# Designing a minibinder against a phage P2 GpU family protein

The target is a phage P2 GpU family protein from Francisella philomiragia.

Target sequence: MITIGEINFNLKKQYITSMGRKTTINYAELKKLNNKSTIQYTGESADVLTINCETTSKNNDINKLRETAKSAKPQLVQDASGIVGEFVILSVNEKFQYINQQGARVVQFDLELKKYER

Starting minibinder sequence: GPSPATRARRLRALRAYARKAAAEDFTAAERALVDRTIEVAREFIADKGGSPDDFLAYFRENVRPKFPNPDNEELNELLDFLPLRIVMLMRRQ

This is the structural model for those sequences.
């Protein structure tokens, strides 16, 4: 189970289909006078968390996620093992997948979050 | 119909979903609905060789009659969600 702020991701509501966390370590390439190269540590980018999930269009938590993202406020992200960190929601992308021609559908949504450092 | 390999992939995905569902904190009514849905989905995939697009009708015939329109809003949401999740689970395979 994952929680973003007050919103729970579990099998009853929004179901996570995949999740990833990317850590980027920055190096600069420096050219030497002999035309060979070396690399130098220049820092780290804030971690990016990507969450893919499914729900239905009737689920009001989608609207809450969008409003939370618009607030630009960091959200506490937690999993079963504890606190993952504070993250700002950068995007909420919605995609409709139609099951039949009568309009039965799943809403797939993708979240991108960035680690917030004070 | 779907190949034996496709059926096997879908059954593996269904077993993985069942393991996650077993760990979920469901009420007794929710547990009964989820367990019935998984049982019916296994039959649909393995025994009937059903297409994902046909599962909504199969669910309506084989699951929904045992769970008539309850006053429980959370259970109604599961009744709407579960067949769609099974369709998407099958399509991903």
């Amino acid at each position: 189970m994952i929680t973003i702020g007050e919103i729970n991701f579990n099998l009853k509501k929004q179901y996570i289909t995949s999740m990833g966390r990317k850590t980027t370590i920055n190096y600069a390439e420096l050219k030497k006078l002999n035309n060979k190269s070396t690399i130098q540590y220049t820092g780290e980018s804030a971690d990016v968390l990507t969450i893919n999930c499914e729900t239905t269009s009737k689920n009001n938590d989608i609207n809450k996620l969008r409003e939370t993202a618009k607030s630009a406020k960091p959200q506490l992200v937690q999993d079963a093992s504890g606190i993952v960190g504070e993250f700002v929601i950068l995007s909420v992308n919605e995609k409709f997948q139609y099951i039949n021609q009568q309009g039965a559908r799943v809403v797939q949504f993708d979240l991108e979050l960035k680690k917030y450092e004070r | 119909g779907p190949s034996p390999a496709t059926r096997a992939r879908r059954l593996r995905a269904l077993r993985a979903y069942a393991r996650k569902a077993a760990a979920e904190d469901f009420t007794a009514a929710e547990r009964a609905l989820v367990d019935r849905t998984i049982e019916v989905a296994r039959e649909f995939i393995a025994d009937k060789g059903g297409s994902p697009d046909d599962f909504l009708a199969y669910f309506r015939e084989n699951v929904r009659p045992k769970f008539p329109n309850p006053d429980n809003e959370e259970l109604n949401e599961l009744l709407d969600f579960l067949p769609l999740r099974i369709v998407m689970l099958m399509r991903r395979q």

All structures and effects described here are predictions from modelling, and none has been checked by experiment.

## Candidate 1: L84I/R85E

The double mutation L84I/R85E scores below the starting sequence. Both positions lie on the binder's helix 4, where Leu84 rests against target Val106, and Arg85 lies on target Leu11 and Tyr15 while hydrogen bonding to the backbone of Leu11 and Lys13. The mutant cannot be placed reliably on the target. Glutamate cannot donate hydrogen bonds as arginine does, and a β-branched isoleucine suits a helix less well than leucine, so either could be responsible.

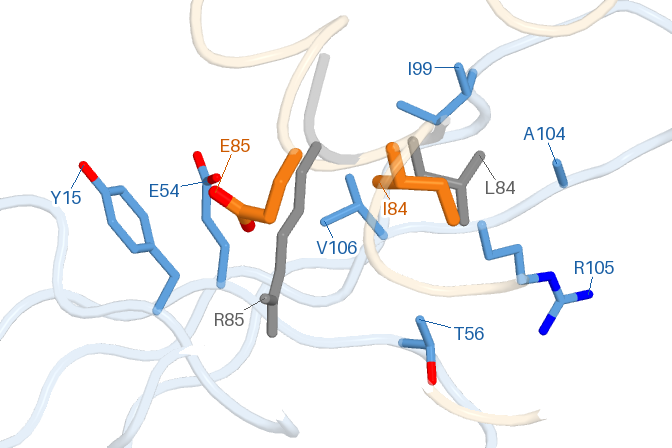
L84I/R85E near target Tyr15, Glu54, Thr56 and Val106, with old side chains in gray, new ones in orange and target residues in blue. Each close-up shows one of several predicted models, with close polar atoms joined by dashes; the text goes by what most predictions agree on, which may be fewer bonds.

## Candidate 2: R85W

R85W alone is expected to hurt. Arginine's contacts with target Leu11, Lys13 and Tyr15 give way to a model with no well-defined binding mode. Tryptophan offers plenty of surface, but its rigid ring probably cannot reach the target backbone as a slender, flexible polar side chain can.

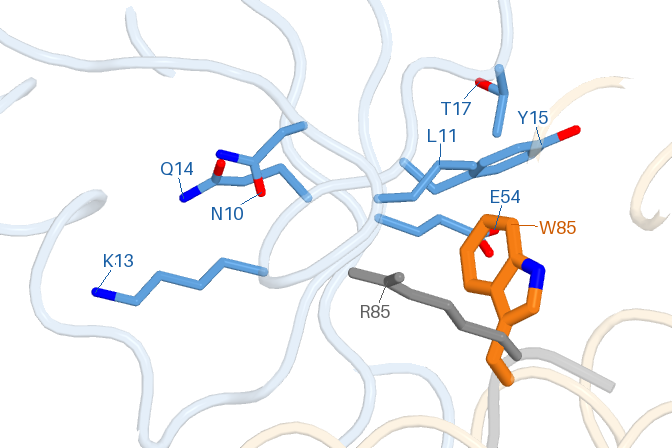
R85W beside target Leu11, Lys13 and Tyr15.

## Candidate 3: E24R

For E24R, the predicted effect is negative. In the parent sequence, Glu24 sits in the loop after the binder's first helix and leans on target Leu11. With arginine there, the docking becomes uncertain. The charge reversal may be at fault, since target Lys12 and Lys13 make this neighborhood positive.

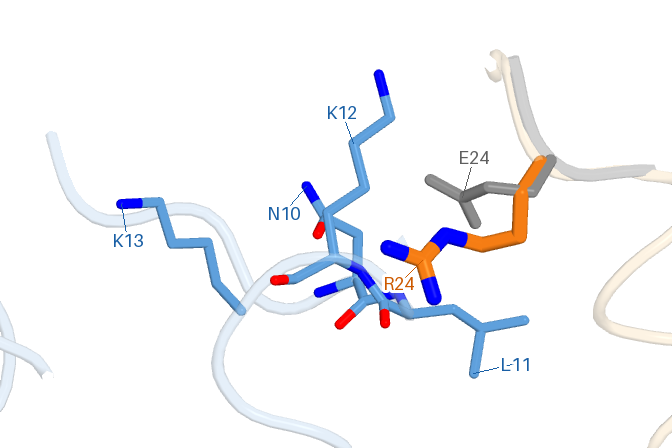
E24R overlaid on the parent's pose, with target Asn10, Leu11, Lys12 and Lys13.

## Candidate 4: F81Y/R92S

F81Y/R92S ranks lower than the parent sequence. On binder helix 4, Phe81 covers target Thr56, while Arg92 lies against target Thr17 and forms a salt bridge with Glu54. The mutant has no dependable pose. Serine is too short and lacks the charge to keep that bridge, but tyrosine's added hydroxyl could also be costly.

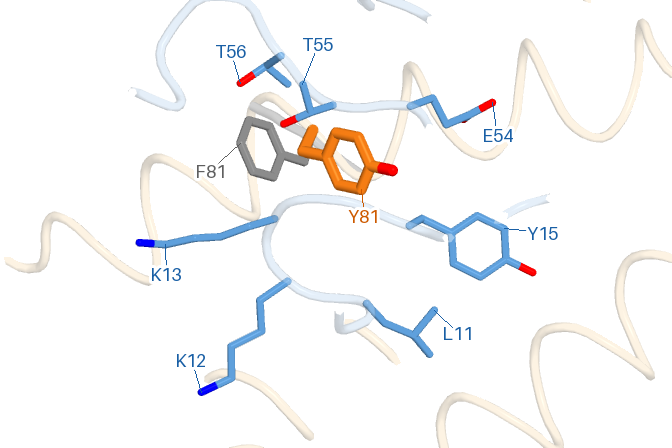
The F81Y mutation of this pair, near target Tyr15, Glu54, Thr55 and Thr56.

## Candidate 5: L84F

L84F is predicted to be beneficial. Where leucine touches only target Val106, phenylalanine also reaches target Tyr98 and Arg105, and Asp53 on binder helix 3 gains a hydrogen bond to Tyr98. The broad ring seems to fill a patch that leucine only partly covers, lined by an aromatic ring, a valine and an arginine's long side chain. This candidate becomes the parent sequence.

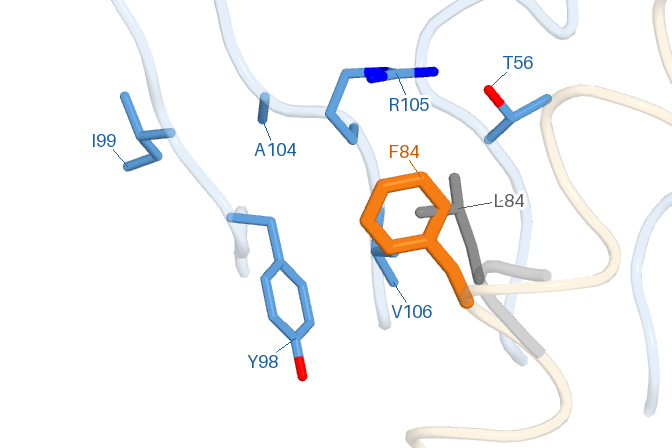
L84F among target Tyr98, Arg105 and Val106.

## Candidate 6: F26Q

F26Q scores about level with the parent sequence. Phe26, in the binder loop, lies against target Lys12, whereas glutamine makes no lasting contact with the target. The backbone hydrogen bond between binder Asp25 and Lys12 also disappears. These contacts apparently contribute little here, and the parent keeps its phenylalanine.

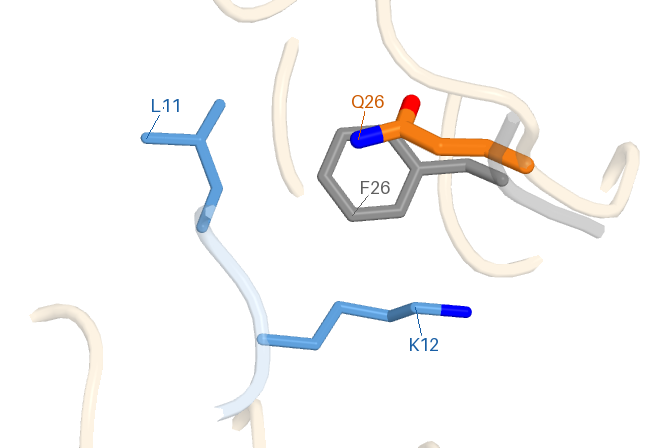
F26Q next to target Leu11 and Lys12.

## Candidate 7: D25Y/F81Y

Together, D25Y/F81Y are expected to hurt badly. In the parent, binder Asp25 has a backbone hydrogen bond with target Lys12, and Phe81 sits on target Thr55 and Thr56. The mutant yields no trustworthy complex. F81Y has now appeared in two lower-ranking pairs, which casts suspicion on it, but swapping an acidic loop residue for a bulky ring beside a lysine could do its own damage.

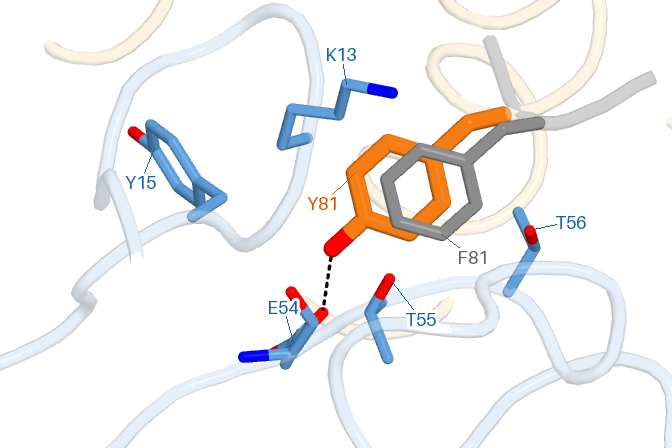
The F81Y mutation of this pair, with target Glu54, Thr55 and Thr56.

## Candidate 8: F26M

F26M is predicted to be neutral. Like glutamine, methionine fails to hold the contact that binder Phe26 makes with target Lys12, while elsewhere binder Arg85 picks up a salt bridge to target Glu54. With both a polar and a hydrophobic replacement tolerated, the ring looks dispensable in this parent, which stays unchanged.

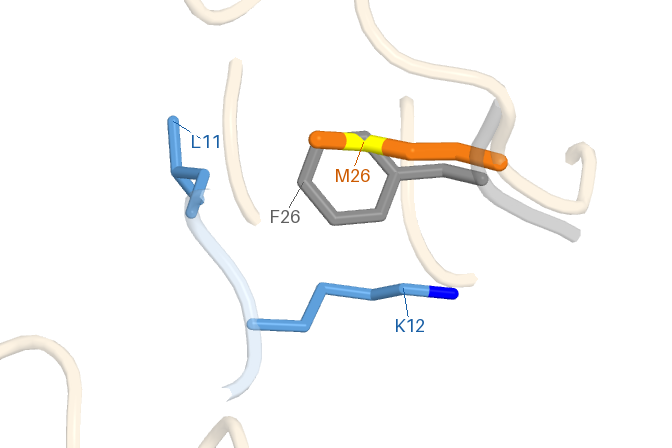
F26M near target Leu11 and Lys12.

## Candidate 9: E30S/L78F

The combination E30S/L78F scores below the parent sequence. Glu30, on binder helix 2, lies against target Lys12 and forms a salt bridge with it, while Leu78 on helix 4 only grazes target Leu11. The model no longer settles on a binding mode. Losing the charge pair is a plausible cause, though the larger side chain at 78 might also disturb the binder's own packing.

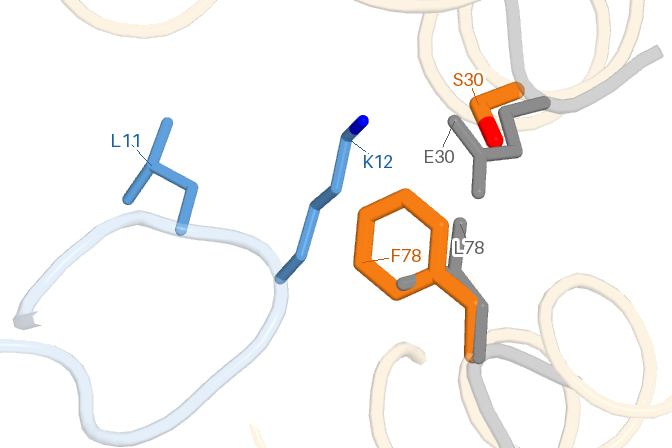
E30S/L78F with target Leu11 and Lys12.

## Candidate 10: E30Y

E30Y on its own ranks far lower than the parent sequence. Tyrosine cannot reproduce the salt bridge from binder Glu30 to target Lys12, and the binder's placement becomes unreliable. Both candidates that remove this carboxylate fall behind, which suggests that the charge matters, although tyrosine's bulk may add to the penalty.

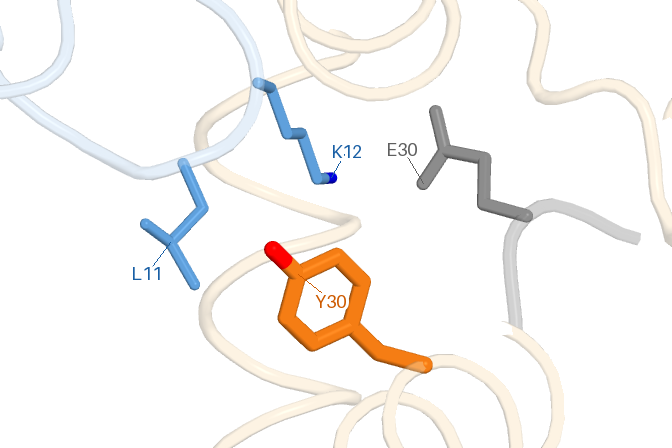
E30Y superimposed on the parent's pose, beside target Leu11 and Lys12.

## Candidate 11: R91Y

The predicted effect of R91Y is negative. Arg91, late in binder helix 4, hydrogen bonds to target Tyr98, which the new tyrosine hardly reaches. Binder Asp53 loses its hydrogen bond to Tyr98 too, and a gained contact between binder Met88 and target Val106 does not compensate. Tyr98 seems to benefit from polar partners, with arginine perhaps also helping to position Asp53.

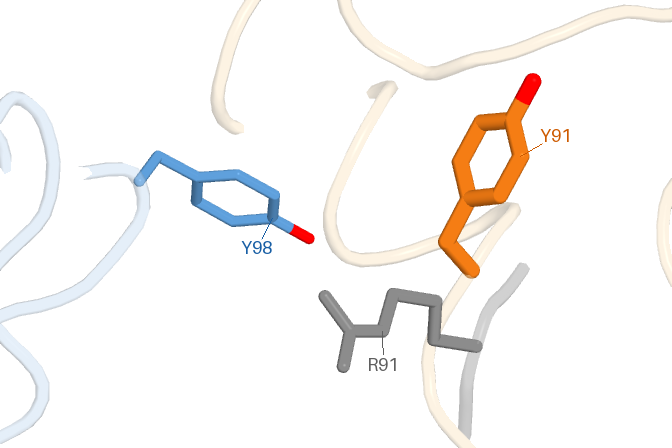
R91Y and target Tyr98.

## Candidate 12: F81Q

F81Q scores above the parent sequence. Phenylalanine simply lies on target Thr55 and Thr56, whereas glutamine hydrogen bonds to Thr56 and fits against both Thr56 and Ser57. Binder Arg85 also gains a hydrogen bond to Thr56, Asp80 a backbone hydrogen bond with target Arg105, and Glu24 a contact with target Lys12. Binder Glu30 no longer nestles against Lys12, and Met88 leaves target Tyr98.

This hydroxyl-rich stretch of the target probably suits a flexible amide better than an aromatic ring. F81Q joins L84F in the parent sequence.

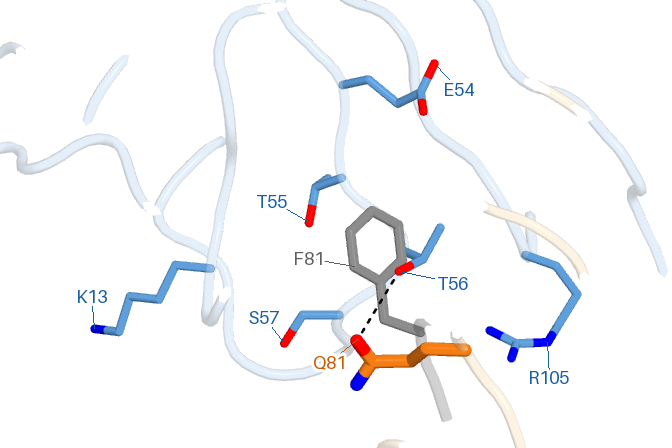
F81Q facing target Thr55, Thr56 and Ser57.

## Candidate 13: Y17L

Y17L is predicted to be strongly deleterious. On binder helix 1, leucine touches target Leu11 just as tyrosine does. Elsewhere, binder Glu77 gains a hydrogen bond to the backbone of target Lys58, and Val87 loses contact with target Tyr98. These shifts do not explain so large a drop; the tyrosine may help support the binder's own structure.

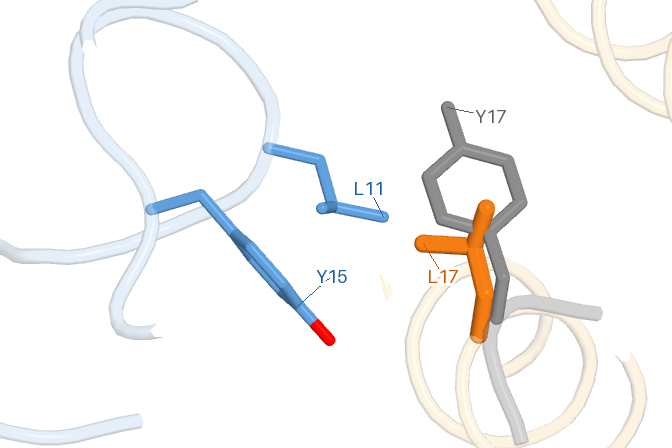
Y17L near target Leu11 and Tyr15.

## Candidate 14: F84M

With F84M, the design ranks lower. Methionine reaches the same target residues as phenylalanine, namely Tyr98, Arg105 and Val106, though binder Val87 slips away from Tyr98. Reaching this patch is apparently not enough. A flat, rigid ring probably fits it more closely than a flexible chain, in line with the earlier gain over leucine.

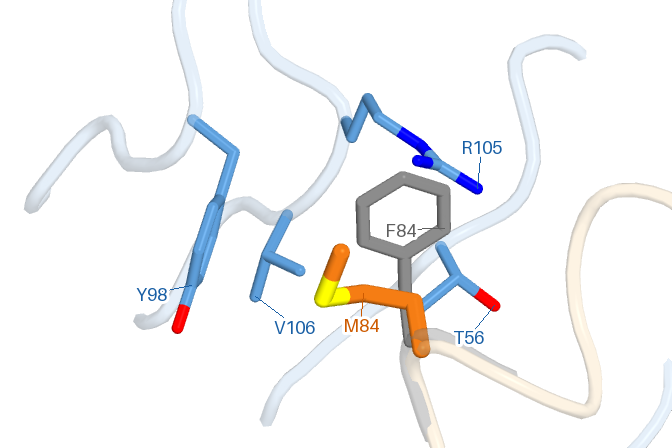
F84M against target Tyr98, Arg105 and Val106.

## Candidate 15: F84Y/R85Q

F84Y/R85Q is expected to help. Binder Tyr84 keeps the ring's contacts with target Tyr98, Arg105 and Val106. Like the arginine it replaces, Gln85 hydrogen bonds to target Thr56 and the Leu11 backbone and lies against Tyr15 and Thr56, so a positive charge is not needed for these contacts.

Around them, binder Gln81 adds a hydrogen bond to the backbone of target Ser57, and Glu24 shifts from target Lys12 to Asn10. The Asp25 backbone bond to Lys12 and the Val87 contact with Tyr98 are lost. The gain may come from a better-seated polar network, but it cannot be assigned to either mutation. Both enter the parent sequence.

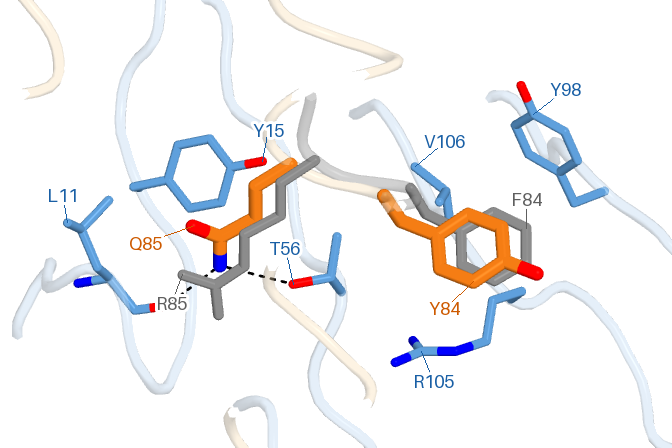
F84Y/R85Q with target Leu11, Tyr15, Thr56, Tyr98, Arg105 and Val106.

## Candidate 16: E24D

E24D makes no appreciable difference to the ranking. Binder Glu24 touches target Asn10 and Leu11 and hydrogen bonds to the Leu11 backbone. The shorter aspartate keeps that bond and the Asn10 contact but gives up the packing on Leu11. Meanwhile binder Asp53 settles against target Tyr98, and Gln81 loses its bond to the Ser57 backbone. Given the result with arginine, an acidic group seems more important than exact length. The parent retains Glu24.

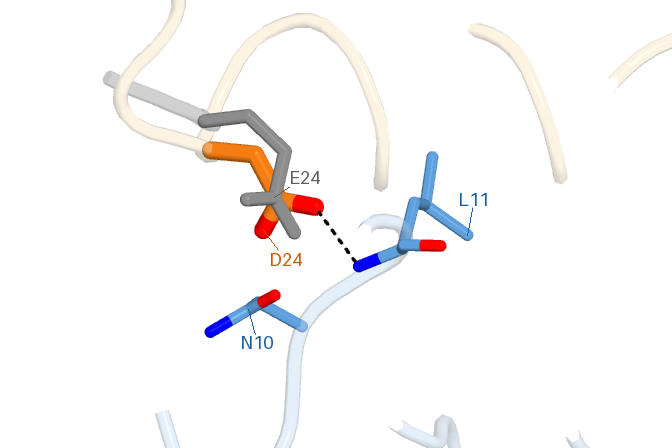
E24D beside target Asn10 and Leu11.

## Candidate 17: F26Y

F26Y scores far below the parent sequence. Either ring lies against target Lys12, and with tyrosine, binder Glu24 and Asp25 even regain their Lys12 contacts. However, binder Gln81 loses its hydrogen bonds to target Thr56 and the Ser57 backbone. Since glutamine and methionine are tolerated at 26 in an earlier parent, phenylalanine itself is unlikely to be essential. The added hydroxyl may instead shift the binder at the expense of Gln81, though the local contacts do not show how.

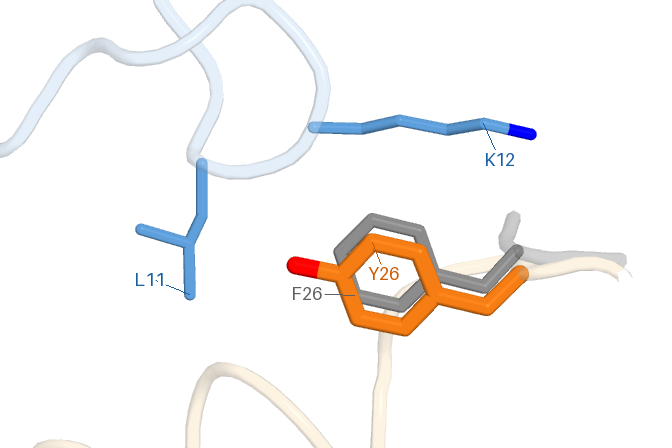
F26Y next to target Leu11 and Lys12.

## Candidate 18: Y84Q/R92W

Y84Q/R92W has a strongly negative predicted effect. It removes the binder ring that covers target Tyr98, Arg105 and Val106, along with the arginine that touches target Thr17 and pairs with Glu54. No convincing pose remains. Losing the ring fits the other results at 84, but Arg92 is never mutated alone, so its share is unknown.

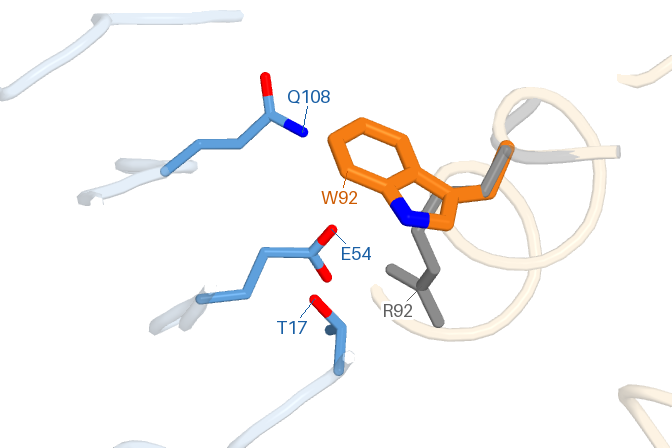
The R92W mutation of this pair, overlaid on the parent's pose near target Thr17, Glu54 and Gln108.

## The final design

Candidate 15 is the best overall. It carries F81Q/L84Y/R85Q relative to the starting sequence, ranks far higher than it, and has a confidently predicted interface.

Final sequence: GPSPATRARRLRALRAYARKAAAEDFTAAERALVDRTIEVAREFIADKGGSPDDFLAYFRENVRPKFPNPDNEELNELLDQLPYQIVMLMRRQ

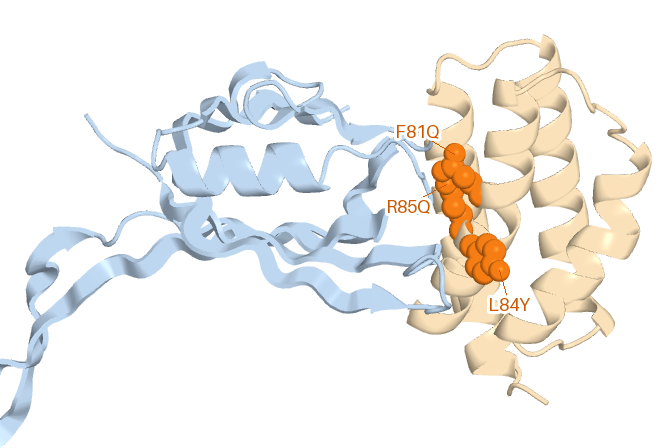
The final complex, with the target in pale blue, the binder in pale orange and side chains that differ from the start as orange spheres.

## What this target wants from a binder

The predictions favor an interface built on binder helix 4. Position 84 wants an aromatic ring, phenylalanine or tyrosine, against target Tyr98, Arg105 and Val106; leucine and methionine do less well. Positions 81 and 85 want flexible polar side chains that hydrogen bond to target Thr56 and the backbone of Ser57 and Leu11. Glutamine serves at both, though its advantage at 85 is seen only together with Tyr84.

Further along the helix, the models favor keeping Arg91, which shares target Tyr98 with binder Asp53. Arg92 is worth retaining opposite target Glu54, on less direct evidence. Met88, against target Glu54, Val106 and Gln108, and Lys20 on helix 1, bonded to the backbone of target Ile16, also take part but are never varied.

Around target Asn10, Leu11 and Lys12, the predictions favor tyrosine at binder position 17, either acidic residue at 24, and glutamate at 30 to pair with the lysine. Position 26 tolerates glutamine or methionine in the parent where they are tried. The single mutations to avoid are leucine at 17, arginine at 24, tryptophan at 85, and tyrosine at 26, 30 or 91. Added bulk is favored where a ring has a suitable patch to cover, as at 84, while the surrounding polar sites are predicted to prefer matched charges and hydrogen bonds.